The target is a bacterial hydrogenase maturation protease.

Target sequence: MNNTIDISDKKDQVLKIIAIGNDLYGDDGVGLAVLETLASIPNIENVELVNGATDALGLIDHFIDVEHVIIIDAAQMGEQPGTVKVFDREDIKMTIKVDNLSVHGISLAETFEIAEAIDSLPGKITIIGIEPKNIGISQNLSDLVAQSIPEVVTNIINLIHK

Starting binder, an 84-residue miniprotein: YELTDGEIIIAYRVHRLAAEKGLEDPEVRRIVRQERFIDILRSIGRYLGIDLKEAFDALYELAIETSDEELRAIVREARRRAAQ

This is the structural model for those sequences.
């Protein structure tokens, strides 16, 4: 009957992969492209793919009763375009200025502060940041950012199988 | 607008924070002013047949004495009623 009440029954095995970004703004759409690639891979069990949130509480909704959240975000990290970096929550908490370099305007540090204040953090948080090249209005990823997608997918698959 | 179980739990836990820190606390005020929080309250009010202020007050009273297990039972019952 109530499929969302069963969240507690899936807690130990539920992993959510959340892509943040807007595919109308060039490389800000890289997370969605990663989700499309992941959706084409057969037999990935106990993983939920989530297309985006536009605000902190919307993102926190996806944390409720979830053991592991992986967030994919285009982030200006001072690296070459297409660079992929993996962070945990502690990394983001300590580097709040870097978090403000996210191209779509959701502050992950603020989101995690709110989630902590209302006892709604997931058990584990992984953030995968991808350095953009072009975030202007475009429906296409730059070549360097598109070429990073296999590396991002490999990282995610390794996290799923741990 | 479809209300999720997570959004109901968020609304309850925000009200628990408000009960603990007071409605004038800067963190509480930052959260309750967000458009999504207001949308969640409106949706809860719609399911219960009450207005926004009544929904806020009802959740505030629940936050004082309700455990997470009791909250999940209330959510199940609210969804059962809405499905009729």
């Amino acid at each position: 009957m109530n499929n969302t009440i069963d969240i507690s029954d899936k807690k130990d095995q539920v992993l959510k992969i959340i892509a943040i970004g807007n595919d109308l703004y060039g490389d800000d759409g890289v997370g969605l492209a990663v989700l499309e690639t992941l959706a084409s891979i057969p037999n990935i069990e106990n993983v939920e793919l989530v297309n985006g949130a536009t605000d902190a509480l919307g993102l926190i909704d996806h944390f409720i009763d979830v053991e592991h959240v992986i967030i994919i975000d285009a982030a200006q990290m001072g690296e070459q375009p297409g660079t992929v970096k993996v962070f945990d929550r502690e990394d983001i908490k300590m580097t709040i200025k870097v978090d403000n370099l996210s191209v779509h305007g959701i502050s992950l540090a603020e989101t995690f502060e709110i989630a902590e204040a209302i006892d709604s953090l997931p058990g584990k948080i992984t953030i995968i940041g991808i350095e953009p090249k072009n975030i202007g209005i475009s429906q296409n990823l730059s070549d360097l950012v598109a070429q990073s997608i296999p590396e991002v997918v490999t990282n995610i698959i390794n996290l799923i199988h741990k | 607008y479809e209300l999720t179980d997570g959004e109901i739990i968020i609304a309850y836990r925000v009200h628990r924070l408000a009960a603990e820190k007071g409605l004038e606390d800067p963190e509480v005020r930052r959260i309750v002013r967000q458009e999504r929080f207001i949308d969640i309250l409106r949706s809860i009010g719609r399911y219960l047949g009450i207005d926004l202020k009544e929904a806020f007050d009802a959740l505030y009273e629940l936050a004082i004495e309700t455990s997470d297990e009791e909250l999940r039972a209330i959510v199940r019952e609210a969804r059962r009623r809405a499905a009729q």

All structures and changes in binding described here are computed, and none has been confirmed by measurement.

## Round 1: R13K

Looking at R13K, the predicted binding verdict is roughly neutral. On the binder's first helix, R13 lies against target I118 and hydrogen-bonds to S120 and the backbone of D119. Lysine keeps the I118 contact but loses the hydrogen bonds. Elsewhere, binder R30 gains a salt bridge to target E113, while binder D68 comes near the like-charged target D119. These changes may offset one another, and the starting design remains the incumbent, the best so far.

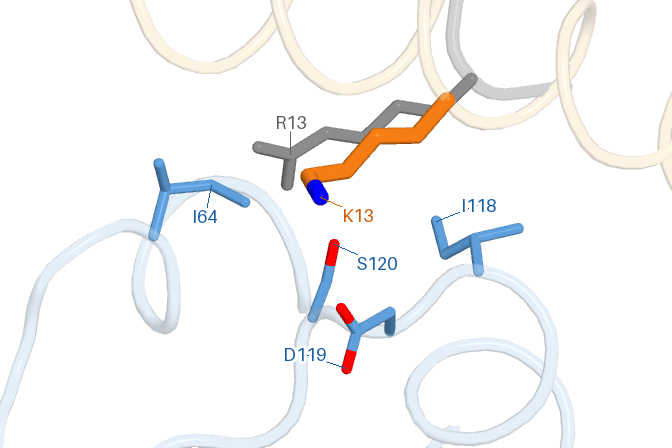
R13K beside target I64, I118, D119 and S120, with the old side chain gray, the new one orange and target residues blue. Here and below, any dashes link polar atoms that lie close in one sampled model; some don't hold up in repeat predictions, and the text doesn't count them.

## Round 2: R30K

Bottom line on R30K: poorer predicted binding. R30, on the binder's second helix, rests against target E110 and forms a salt bridge with it. The lysine variant cannot be placed reliably on the target, so its contacts are unknown. Since the charge is preserved, arginine's longer reach and broad guanidinium group probably matter here. R30 stays.

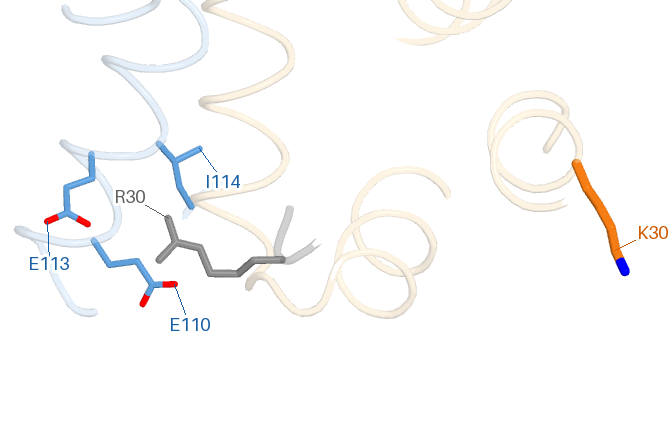
R30K near target E110, E113 and I114, with the variant laid onto the earlier design's pose.

## Round 3: E27L

Once E27L is in the sequence, affinity is expected to be higher. E27, also on the second helix, only grazes target E113 and A117. Leucine settles against E113, and binder R30 gains a salt bridge to that same glutamate. A plausible reading is that removing a negative charge beside an acidic patch makes E113 a better partner for R30, while leucine adds nonpolar contact. The E27L design becomes the incumbent.

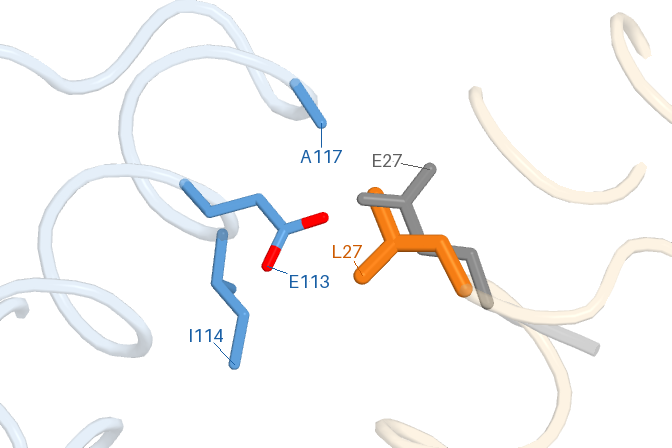
E27L with target E113, I114 and A117.

## Round 4: I10L

Bearing the I10L substitution, the binder is predicted to bind much less strongly. In the incumbent, I10 on the first helix sits against target I60 and D61. With leucine, no dependable model of the complex emerges. The two side chains have the same size and similar hydrophobicity but branch at different carbons, which suggests that this site is sensitive to shape. I10 is retained.

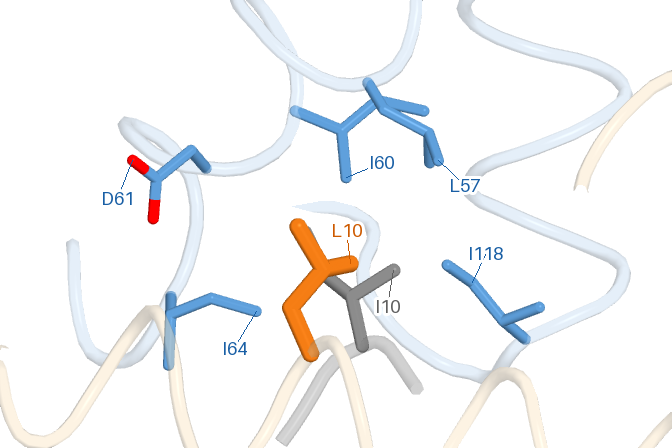
I10L among target L57, I60, D61, I64 and I118.

## Round 5: R13K

Looking at R13K again, now alongside L27, the predicted verdict is unfavorable. Lysine keeps the contact with target I118 and the hydrogen bond to the D119 backbone, but loses arginine's bond to S120. In round 1, R13K came with a new bridge from binder R30 to target E113. The incumbent already has that bridge, so there may be nothing left to compensate for the loss, and R13 stays.

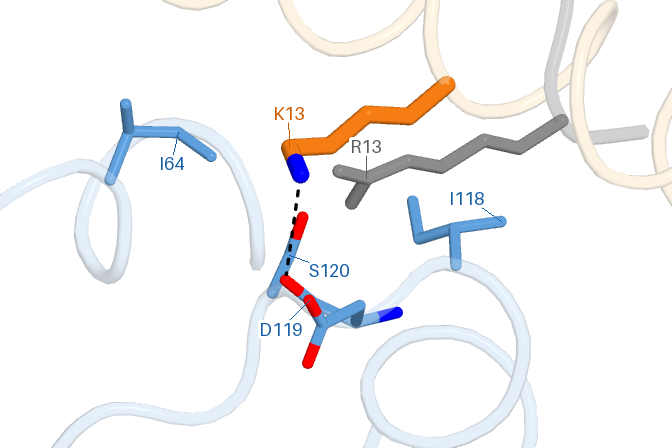
R13K in the L27 background, with target I64, I118, D119 and S120.

## Round 6: R13H

Bottom line on R13H: far poorer predicted binding. The histidine variant's position on the target is too uncertain for its contacts to be read. Histidine is shorter than arginine and mostly uncharged at neutral pH, so it probably cannot lie along target I118 and still reach D119 and S120. The incumbent stands.

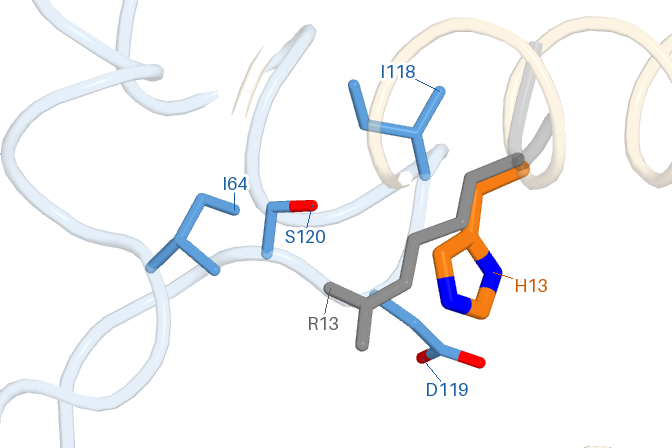
R13H with target I64, I118, D119 and S120.

## Round 7: R36M

Once R36M is in the sequence, affinity is expected to be much lower. R36, on the binder's third helix, touches target D55, L57 and G58 and forms a salt bridge with D55. The methionine variant yields no trustworthy pose. Methionine can mimic arginine's long nonpolar stem but not its charged tip, which points to the salt bridge as the likely loss. R36 is kept.

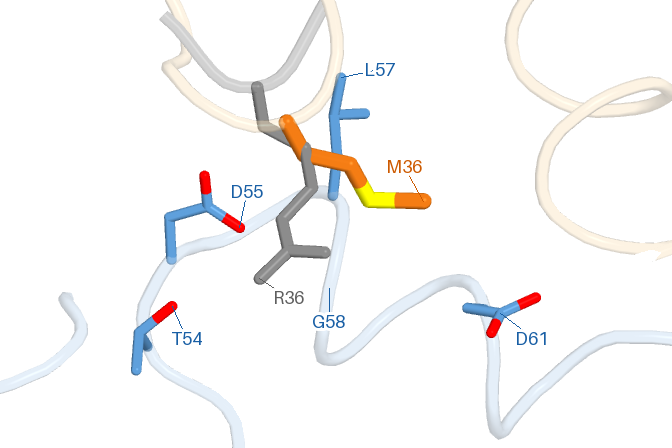
R36M with target T54, D55, L57, G58 and D61.

## Round 8: I10A

Bearing the I10A substitution, the binder is predicted to hold the target far more weakly. As with leucine, the complex cannot be modelled with confidence. Alanine's methyl group would leave empty much of the space that isoleucine fills against target I60 and D61. Read with round 4, this suggests that the position needs both bulk and a particular shape. The incumbent keeps I10.

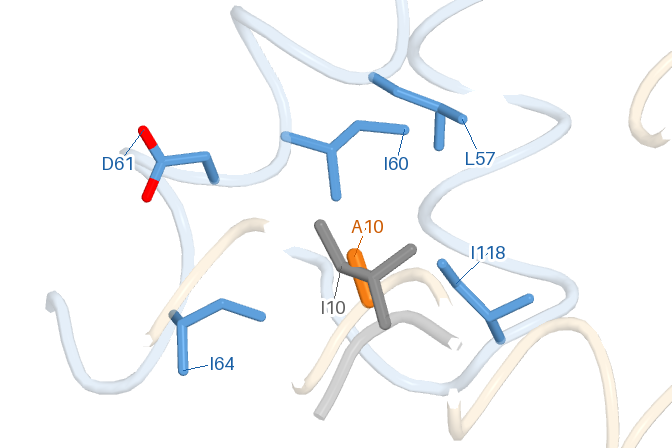
I10A among target L57, I60, D61, I64 and I118.

## Round 9: E7F

Looking at E7F, the predicted binding verdict is favorable. E7, on the first helix, touches target D61, bringing like charges together. Phenylalanine removes that repulsion, lies against both G58 and D61, and makes a backbone hydrogen bond to D61, while binder R36 gives up its own contact with G58. Glycine has no side chain, so it plausibly leaves room for a ring to lie close to the target's helix. Charge relief and better packing may both contribute, and F7 joins L27 in the new incumbent.

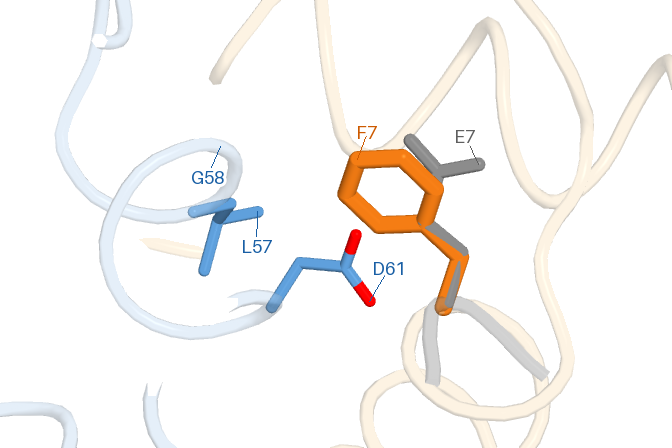
E7F with target L57, G58 and D61.

## Round 10: T66V

Bottom line on T66V: improved predicted binding. Position 66 is in a binder loop, and neither threonine nor valine makes a lasting contact with the target, so the contacts do not explain the gain. Replacing a hydroxyl with a methyl group might help the binder's own packing, but that is conjecture. V66 is carried forward with F7 and L27.

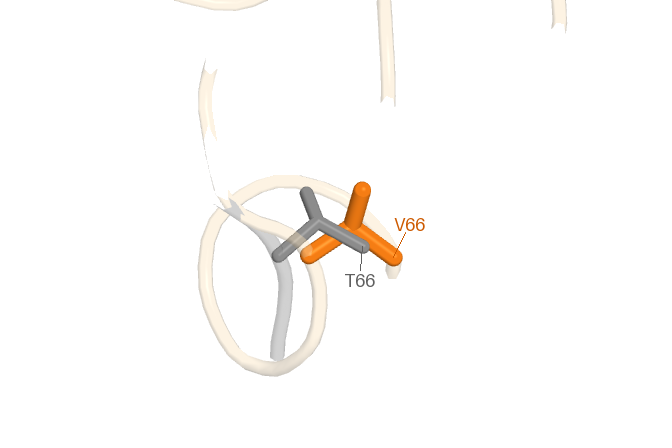
T66V, with no target residue close enough to be drawn.

## Round 11: R13Q

Once R13Q is in the sequence, affinity is expected to fall sharply. Glutamine still touches target I118 but loses the hydrogen bonds to D119 and S120, and a new contact between binder I9 and target I64 does not make up for the change. Lysine, which is long and positive, fares less badly here than glutamine or histidine, so reach and charge both seem to count. R13 remains.

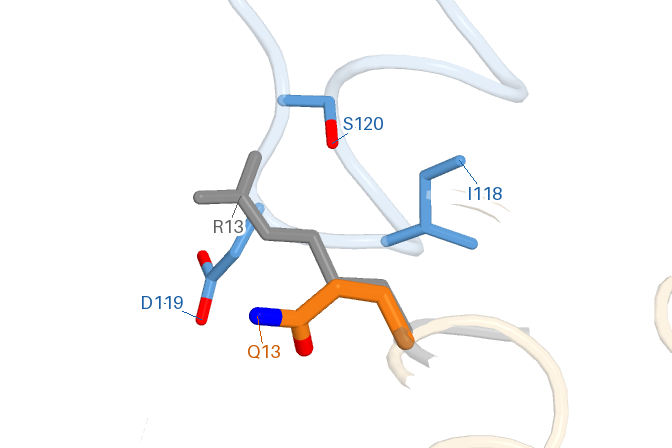
R13Q with target I118, D119 and S120, the old binder laid onto the new pose.

## Round 12: F7E

Bearing the F7E substitution, the binder is predicted to bind much less strongly. Restoring glutamate puts a negative charge back near target D61 and gives up phenylalanine's packing against G58 and D61, along with the backbone hydrogen bond. Binder R36 regains G58 and binder Q34 touches target L57, but these appear to be poor compensation. The reversal supports the reading of round 9, now with V66 present, and F7 stays.

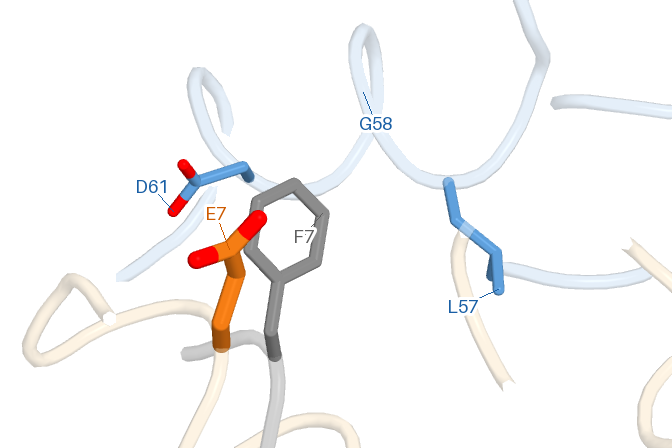
F7E with target L57, G58 and D61.

## Round 13: E20R

Looking at E20R, the predicted verdict is unfavorable. E20, on the first helix, has no persistent target contact. Arginine merely brushes target A117 and finds no salt bridge, while binder I10 loses its contact with target I64. That loss may reflect a small shift in how the helix sits, though the cause is uncertain. An acidic target surface does not necessarily reward extra positive charge, and the incumbent keeps E20.

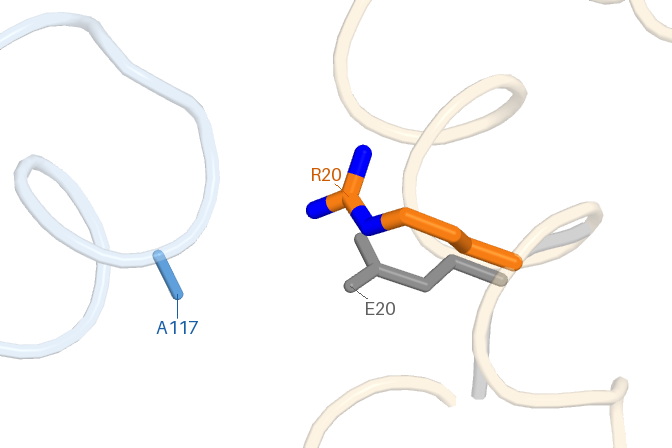
E20R with target A117.

## Round 14: R36V

Bottom line on R36V: much poorer predicted binding. Valine still touches target D55 and L57, but the salt bridge to D55 is gone. Both a long nonpolar replacement, methionine, and a short one now fare badly, which strengthens the inference that the charge pair is what matters most here. R36 stays.

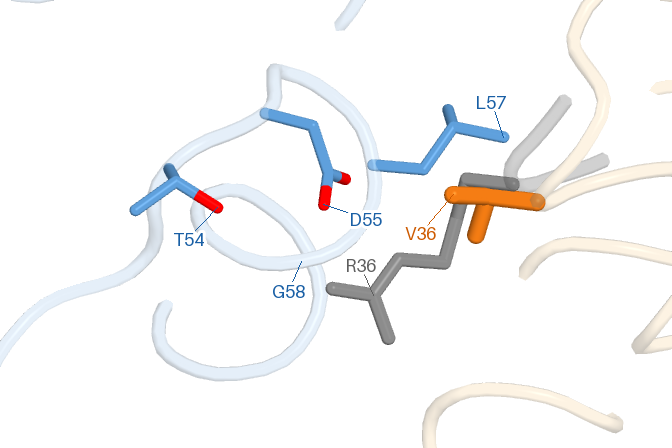
R36V with target T54, D55, L57 and G58.

## Round 15: I31V

Once I31V is in the sequence, affinity is expected to be lower. I31, on the second helix, rests against target I114. Valine keeps that contact and also touches L57, so the contacts alone do not explain the decline. Being one carbon smaller, it may fill this hydrophobic space less snugly. The incumbent retains I31.

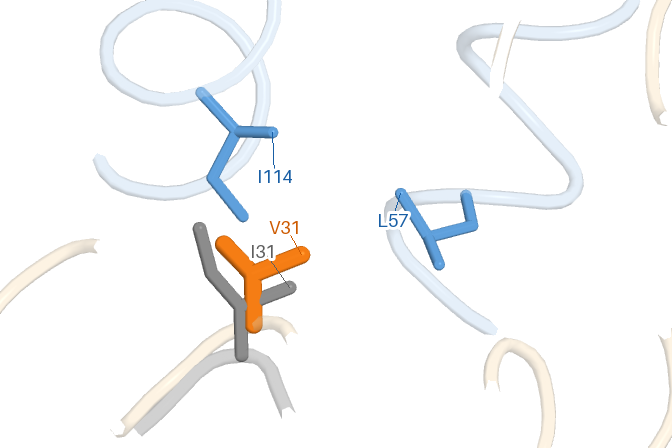
I31V with target L57 and I114.

## The best design

The best design overall is the incumbent from round 10, carrying E7F, E27L and T66V. It is predicted to bind far better than the starting design, and its interface is modelled with confidence.

Final sequence: YELTDGFIIIAYRVHRLAAEKGLEDPLVRRIVRQERFIDILRSIGRYLGIDLKEAFDALYELAIEVSDEELRAIVREARRRAAQ

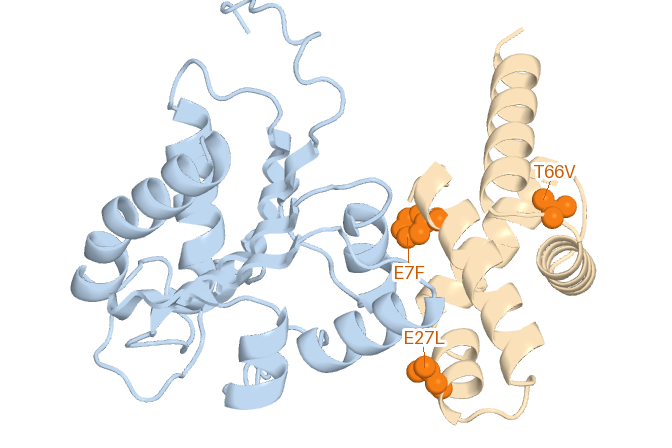
The whole final complex, with the target pale blue, the binder pale orange and side chains that differ from the start as orange spheres.

## What this target wants from a binder

The predictions favor a closely fitted hydrophobic center. Binder I10 meets target I60, D61 and I64, and binder I31 meets I114; isoleucine does better than the alternatives tried at both positions. Binder V14 and L17 cover target I118, with L17 also reaching A117, and binder F37 rests on L57, although these three positions are untested.

Around that center, the predictions favor arginines with specific partners: binder R13 with target S120 and the D119 backbone, R30 with E110 and E113, and R36 with D55. Binder R72 also bridges to target D65, and binder T4 hydrogen-bonds to D61, but neither is varied here.

Where the starting binder brings glutamate close to target acids, nonpolar side chains are favored: phenylalanine at position 7, by G58 and D61, and leucine at position 27, by E113. Valine at position 66 is also preferred, for no reason visible at the interface.

The changes to avoid, on these predictions, are reshaping or shrinking I10, trimming I31, placing an acid beside target D61 or E113, and adding an unpartnered arginine at position 20. Replacing R13, R30 or R36 is also disfavored, and at 13 and 30 even lysine offers no gain and can weaken predicted binding.